User: The target is a bacterial isochorismatase-like domain-containing protein.

Target sequence: MQNYFISPDSHSYLPAGEAIIPNVQQLIAKFQEADRPVIYTTHVHNPDGSDAGIMGWWWGDMIREGKPEAEVYQAITPQAGDNVIKKHRYSAFYNTDLEIILRCAYIKDLVICGVMTNLCCESTTRDAYYRDYRVFFPADATGAAYEEMHLATLMNLAYGFACITTTNKIIEGF

Starting minibinder: MSEEEKEQVKRLLEWLEVEVETYKNPEEYGDSAESAKRKLENLIAILEVVLPDLDIEGVTKEDVEERLEEIVELLEQ

Backbone model:
């Protein structure tokens, strides 16, 4: 079984983002220790906002400035040589090289963690399902602005999109 | 827990029991034992994360923990 790690980047600060950091760090450390790929995602836009599309209408100036939220997650920031995907929408698959990277590495199983559960994490999970990836979705390494949104995504994914799990269960599975 | 969270958790507990019955009698519920098992494993993981903050009248952490252990044992048969 091959388990691969995706850490969605976020442009919005939220308390759940800080709460999951220790778990995300444990997952990164375990994957690196086991010599398993860690793939980071970072959400970027042109400085003039020209590539924001509907996200620009929805999020306004927050999306165009794009940097205060990234500083909250510096503890899980990629280092030189790490595999980093630049994305422009919620899903890490949408108009990125992610699927090419995964297919060339013969990856079939993904661990998706980060923020937000109901935006980037959910979108990436649903895209992975349509591409025949098995997704492990750690409930304690994902977070949303509100617990109700977090639970709603977990419930919907549990029905037929992903294997809901926890950080410890993933680590113990090595 | 907000009132909406309490309602969601109550539905999770009800869904859990539906999937237990489906696992035991899949033909009766038009499903498969494997599908029910996957959903049960997912529901157990969600409930394990919710348990520390459980605040529902008439539902104790200990009762939920005991029920989850029973279901894990059922799935391991």
């Amino acid at each position: 079984m091959q388990n691969y790690f995706i850490s969605p980047d976020s442009h919005s600060y939220l308390p759940a983002g800080e709460a999951i950091i220790p778990n995300v760090q444990q997952l990164i450390a375990k994957f690196q220790e086991a010599d398993r790929p860690v793939i980071y995602t970072t959400h970027v836009h042109n400085p003039d906002g020209s590539d924001a599309g509907i996200m620009g209408w929805w999020w306004g100036d927050m999306i165009r400035e794009g940097k205060p939220e990234a500083e909250v997650y510096q503890a899980i920031t990629p280092q030189a040589g790490d595999n980093v995907i630049k994305k422009h929408r919620y899903s890490a698959f949408y108009n990125t090289d992610l699927e090419i990277i995964l297919r060339c590495a013969y990856i079939k199983d993904l661990v998706i963690c980060g923020v937000m559960t109901n935006l980037c994490c959910e979108s990436t999970t649903r895209d992975a399902y349509y591409r025949d990836y098995r997704v492990f979705f750690p409930a304690d390494a994902t977070g949303a602005a509100y617990e109700e949104m977090h639970l709603a995504t977990l419930m919907n994914l549990a029905y037929g999109f992903a294997c809901i799990t926890t950080t410890n269960k993933i680590i113990e599975g090595f | 827990m907000s009132e909406e969270e309490k309602e969601q958790v109550k539905r999770l507990l009800e869904w859990l029991e539906v999937e237990v019955e489906t696992y035991k009698n899949p033909e009766e519920y038009g499903d498969s034992a494997e599908s029910a098992k996957r959903k049960l494993e997912n529901l157990i993981a969600i409930l394990e994360v919710v348990l520390p903050d459980l605040d529902i009248e008439g539902v104790t952490k200990e009762d939920v923990e005991e029920r989850l252990e029973e279901i894990v044992e059922l799935l391991e048969q």

Model: All structures and binding outcomes here are computed predictions, not measurements.

User: Is the binder variant L12→M/K39→D/A45→F affinity-enhancing, affinity-reducing or neutral?

Model: Affinity-reducing, by prediction. Originally, L12 in binder helix 1 rests against target M155, while K39 and A45 in helix 2 meet target Y159 and I164/T165 respectively. The variant has no reliable docked structure, and no single replacement can be blamed. The starting design remains the current lead.

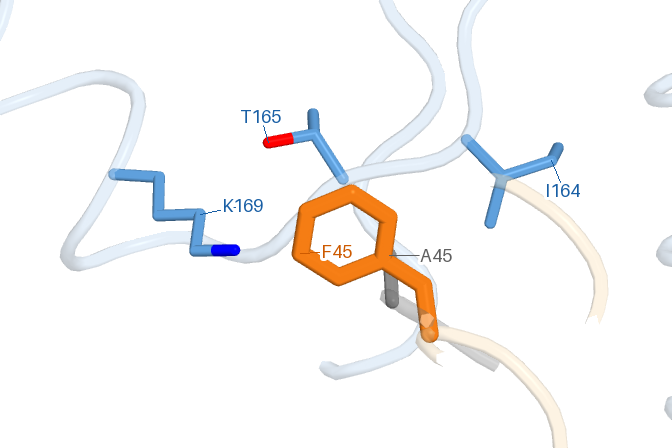
A45→F near target I164, T165 and K169, with the old side chain gray, the new one orange and target residues blue. Only one of the repeated predictions is pictured each time, with dashes for its possible hydrogen bonds; a bond that most other predictions lack is treated as absent in the text.

User: Which binds more tightly, L12→H alone or the current lead?

Model: The current lead is predicted to. With histidine, the complex cannot be modelled with confidence. Leucine offers target M155 a nonpolar partner, and a polar ring probably suits that surface less well.

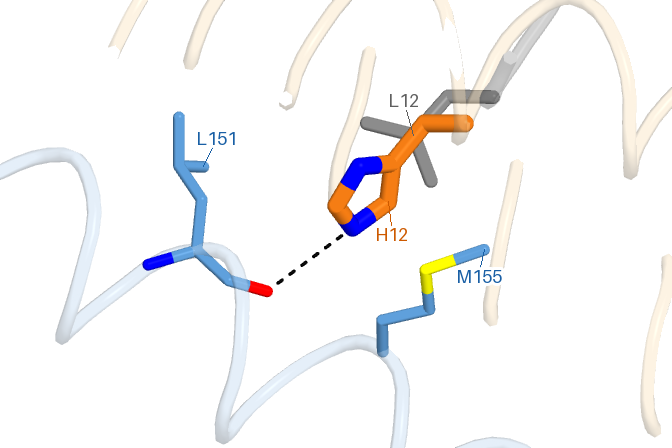
L12→H near target L151 and M155.

User: How does E41→G affect the thermodynamic favorability of binding?

Model: It is essentially unaffected in the model, so the lead stays. Glutamate and glycine at this helix 2 position both only graze target I164, suggesting that the side chain contributes little.

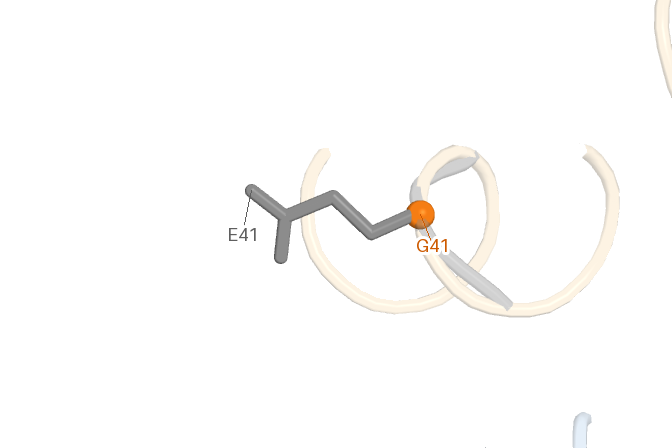
E41→G, with no target residue close enough to draw.

User: Does V49→Y make the association less stable?

Model: No, it is predicted to become far more stable. In binder helix 2, valine reaches only target A139. Tyrosine keeps that contact, extends to D140, E147, H150 and L151, and hydrogen-bonds to E147. Its ring seems to fill space that valine leaves empty, with a polar tip suited to the acidic surroundings. This variant becomes the current lead.

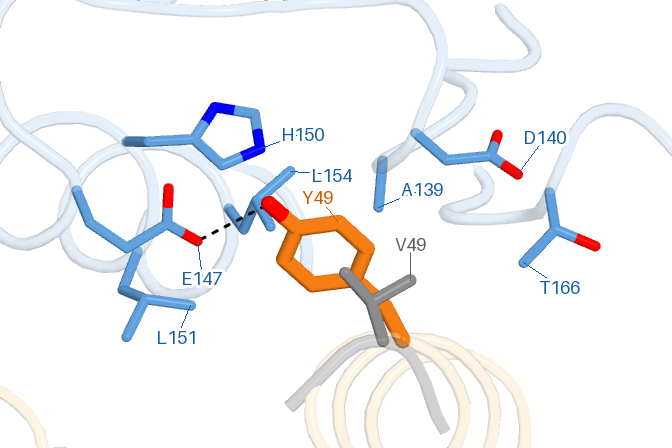
V49→Y among target A139, D140, E147, H150, L151, L154 and T166.

User: Will the target be bound less tightly after Q8→N?

Model: Yes, less tightly, according to the prediction. From helix 1, glutamine hydrogen-bonds to the backbone of target E148 and lies against E148 and L151. Asparagine touches L151 and M155 but loses that bond, probably because its amide sits on a shorter arm. Q8 stays.

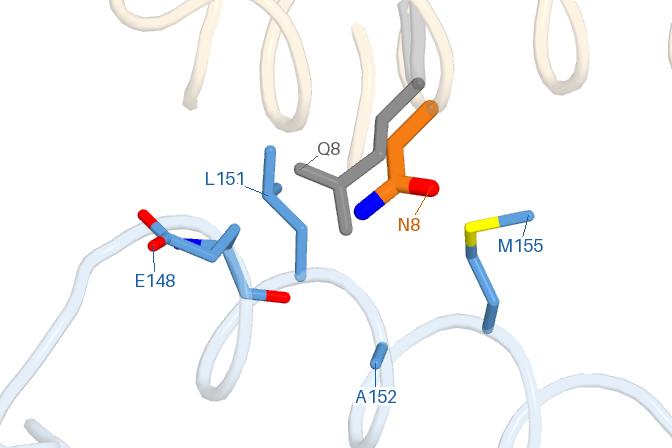
Q8→N near target E148, L151, A152 and M155.

User: Is the binder improved by Y49→M?

Model: It appears not; predicted binding worsens greatly, and no dependable binding arrangement emerges. Flexible methionine has neither the broad ring nor the hydroxyl that bonds to target E147, which may explain the loss. Y49 stays.

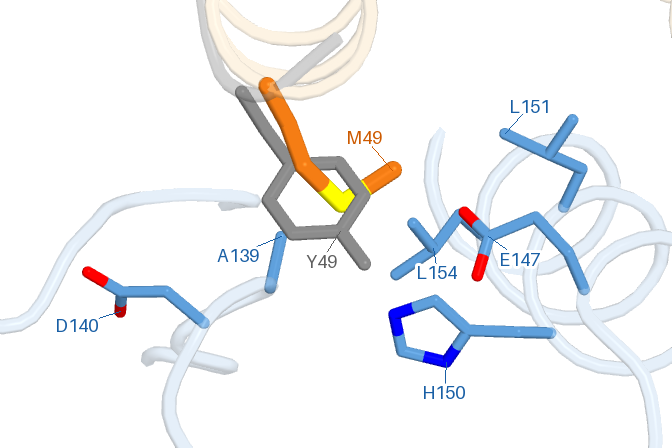
Y49→M among target A139, D140, E147, H150, L151 and L154.

User: How would you classify the effect of I46→V on affinity?

Model: As a predicted reduction, so I46 is retained. Both side chains reach from helix 2 to target L154 and I164, so the list of partners does not explain the difference. Valine is a carbon smaller and may fill this hydrophobic patch less snugly.

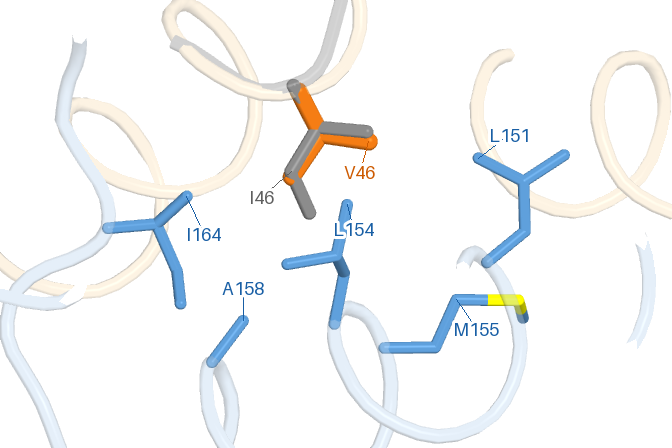
I46→V near target L151, L154, M155, A158 and I164.

User: Which holds the target more tightly, I46→A or the current lead?

Model: The current lead, by a wide predicted margin. The alanine variant finds no convincing placement. Binding fares worse as the side chain shrinks from isoleucine to valine to alanine, suggesting that target L154 and I164 need substantial nonpolar bulk against them.

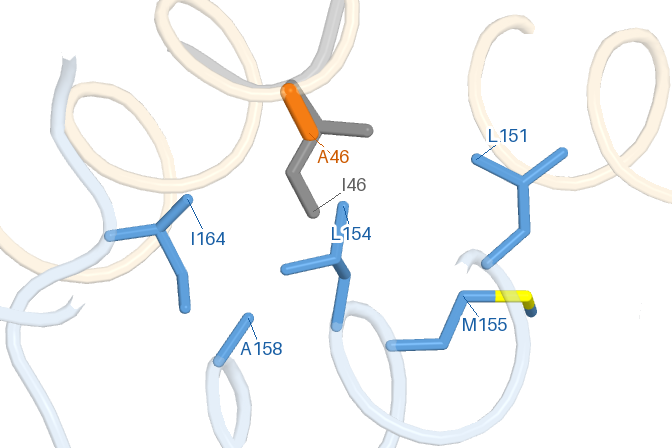
I46→A near target L151, L154, M155, A158 and I164.

User: What happens to the favorability of binding with Q8→L/I46→T/E48→W?

Model: It drops sharply in the prediction, leaving the docking uncertain and the lead unchanged. Leucine cannot make the side-chain hydrogen bond to target E148, threonine is smaller and more polar against L154 and I164, and tryptophan removes the salt bridge from helix 2 to target K169. Any of these could contribute.

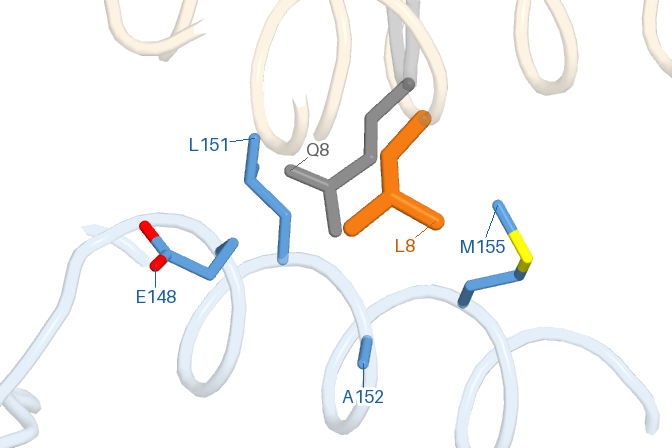
Q8→L near target E148, L151, A152 and M155.

User: Does N42→Q destabilize the complex?

Model: Yes, the modelled association becomes far less stable, with no trustworthy geometry. In helix 2, asparagine hydrogen-bonds to the target backbone at A158, A162 and I164, and also touches C163. Glutamine carries the same amide farther out, perhaps too far for this space. The replacement is dropped.

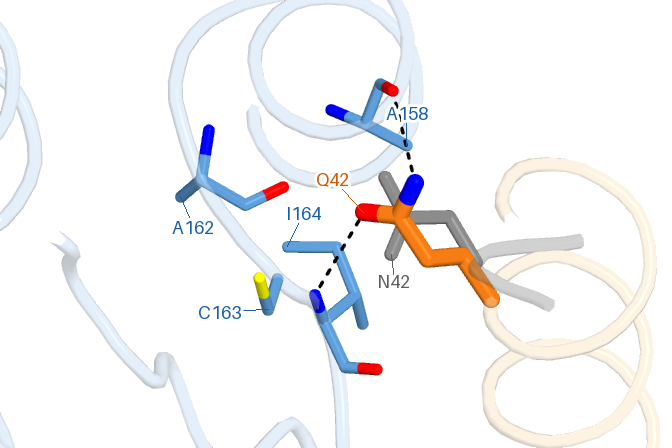
N42→Q beside target A158, A162, C163 and I164.

User: Will N42→S loosen the hold on the target?

Model: No, it is predicted to tighten it. Serine keeps the backbone hydrogen bond to target I164 and contact with A158 and I164, while giving up asparagine's other interactions. Lost bonds cannot explain a gain, but the results for serine and glutamine together suggest that a small polar residue fits best. S42 joins Y49 in the current lead.

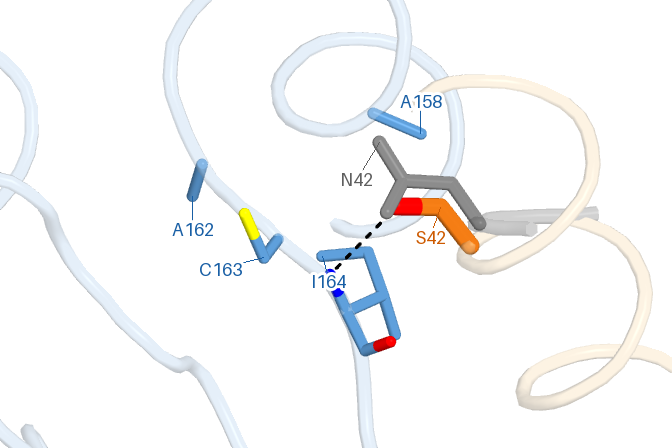
N42→S beside target A158, A162, C163 and I164.

User: Does E5→M/L12→Y/I46→V improve the binder?

Model: It appears not; computed binding is much worse, and the lead stands. In helix 1, M5 still touches target E147 and E148, now without a like charge. Y12 keeps contact with M155 and adds hydrogen bonds to the L151 and M155 backbone, while V46 still meets L154 and I164. However, binder S42 loses its contact with A158, and Y49 no longer nestles against E147. The helices may sit differently, though the cause is not isolated; I46→V was already unfavorable alone.

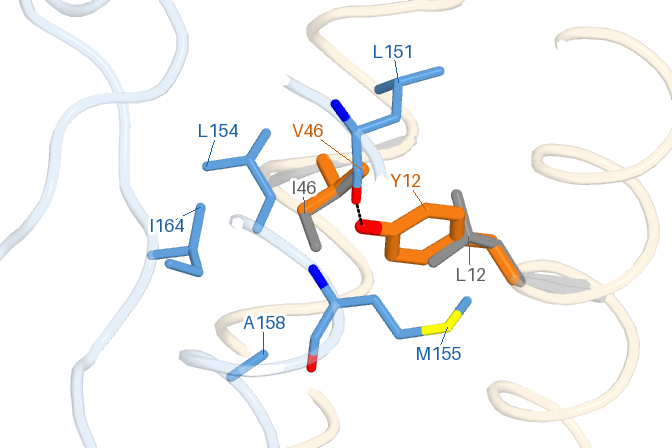
I46→V and L12→Y near target L151, L154, M155, A158 and I164.

User: Does E4→L enhance affinity, reduce it or leave it alone?

Model: It is predicted to be neutral, so the lead is unchanged. Leucine preserves this helix 1 position's contact with target E148 and removes a nearby like charge, but that alone makes no evident difference.

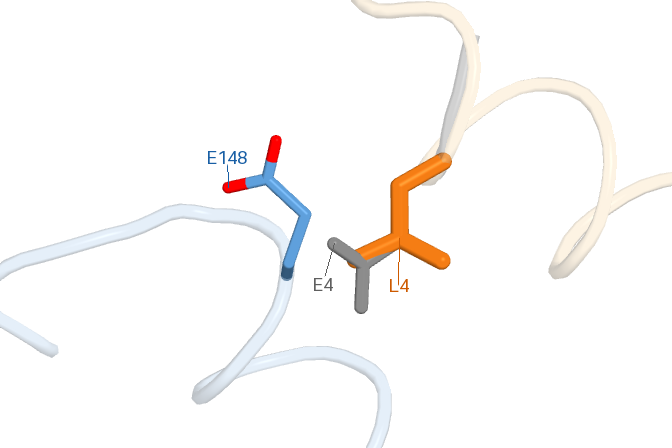
E4→L beside target E148.

User: Between E4→L/E5→T/K24→E and the current lead, which binds more tightly?

Model: The variant does, in the prediction. L4 again touches target E148. T5 hydrogen-bonds to E148, replacing a glutamate that lay close to the acidic E147 and E148. Binder Q8 also gains contact with M155. Position 24, farther along helix 1, has no lasting target contact as either residue. Trading repulsion for a hydrogen bond at position 5 is a plausible explanation, but E5→T is not tested alone. All three replacements enter the current lead.

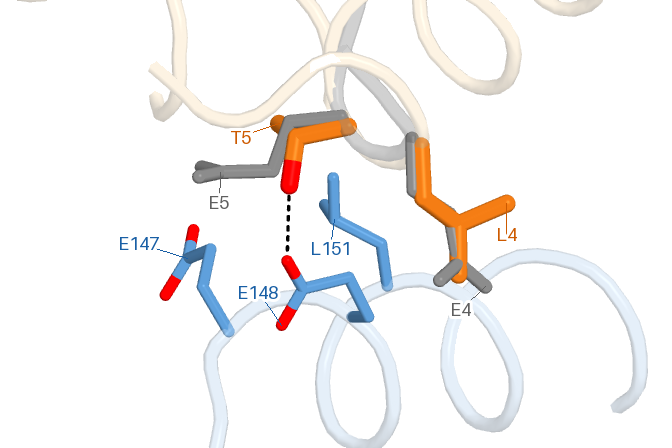
E5→T and E4→L near target E147, E148 and L151.

User: How does the favorability of binding respond to D63→M?

Model: The computed value stays about the same, and D63 is kept. Neither side chain at this helix 3 position consistently engages the target.

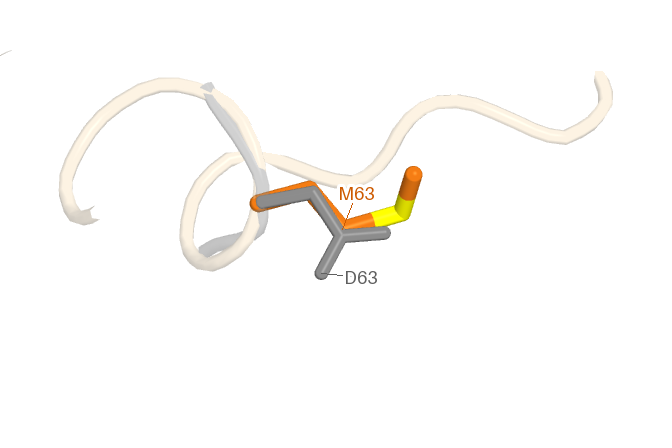
D63→M, with no target residue near enough to show.

User: Is the association less stable with E41→Q/E48→M/Y49→W?

Model: Yes, it is modelled as less stable, so the lead stays. Q41 still only brushes target I164, while M48 loses the K169 salt bridge. W49 covers the same target residues as tyrosine but hydrogen-bonds to the A139 backbone instead of E147. Elsewhere, binder D53 comes near the like-charged E147, and binder W15 loses contact with M155. The replacements' individual effects cannot be separated.

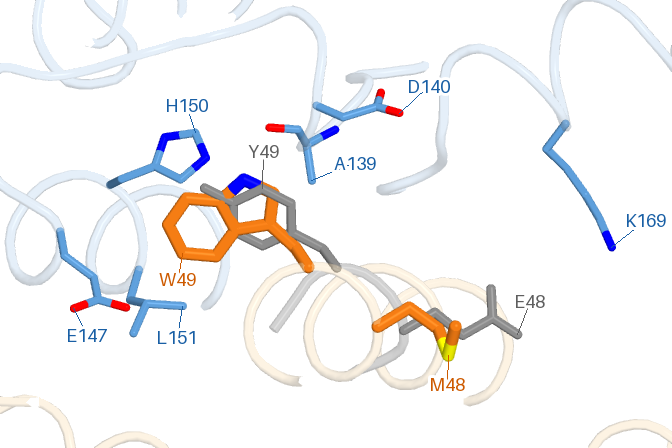
Y49→W and E48→M near target A139, D140, E147, H150, L151 and K169.

User: Will the target be held less tightly after S2→F?

Model: Yes, much less tightly by prediction, and the complex has no well-defined arrangement. Serine, in the binder's N-terminal loop, hydrogen-bonds to target E148. Phenylalanine cannot supply that side-chain bond, and its bulk probably suits the charged surface poorly. S2 stays.

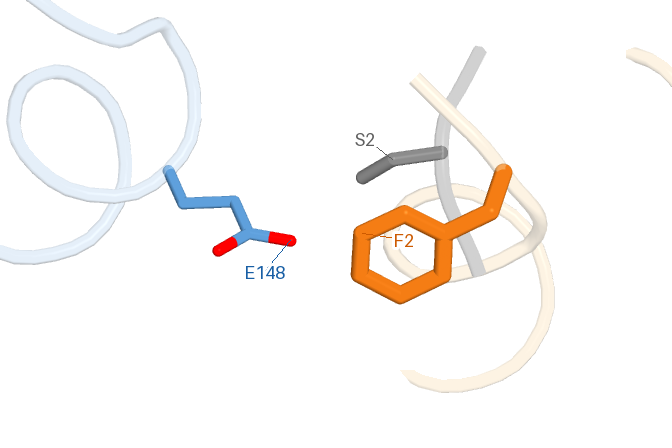
S2→F beside target E148.

User: Which design is best overall?

Model: The one carrying E4→L/E5→T/K24→E/N42→S/V49→Y. It has a confidently modelled interface and is predicted to bind far better than the starting design.

Final sequence: MSELTKEQVKRLLEWLEVEVETYENPEEYGDSAESAKRKLESLIAILEYVLPDLDIEGVTKEDVEERLEEIVELLEQ

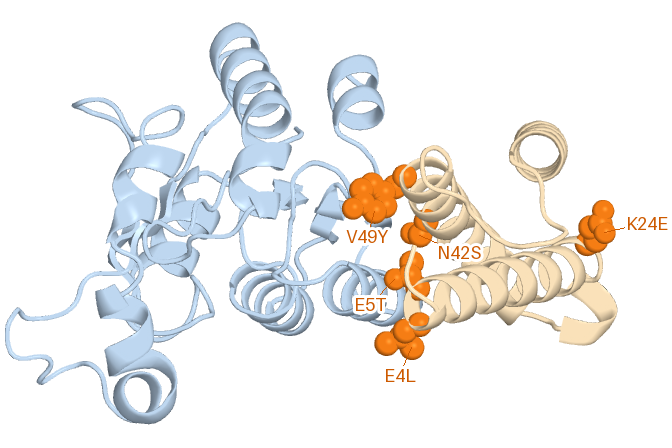
The final complex, with the target pale blue, the binder pale orange and side chains that differ from the start as orange spheres.

User: What does this target want from a binder?

Model: The predictions favor hydrophobic coverage of the target's helix around L151 to Y159 and its strand at I164, bordered by well-placed hydrogen bonds.

On binder helix 2, they favor tyrosine at 49, spanning target A139 to L151 and bonding to E147; isoleucine at 46, against L154 and I164; and a small polar serine at 42, beside the I164 backbone. A45 and the salt bridge from E48 to target K169 persist, though neither is tested alone.

On helix 1, binder L12 and W15 cover target M155, with W15 also reaching A158 and Y159. Around the acidic target E148, the models favor uncharged hydrogen-bonding residues: binder S2, Q8 and probably T5.

They disfavor shrinking position 46, lengthening 42, shortening 8, or placing methionine at 49, histidine at 12 or phenylalanine at 2. The single replacements at 4, 41 and 63 make little predicted difference.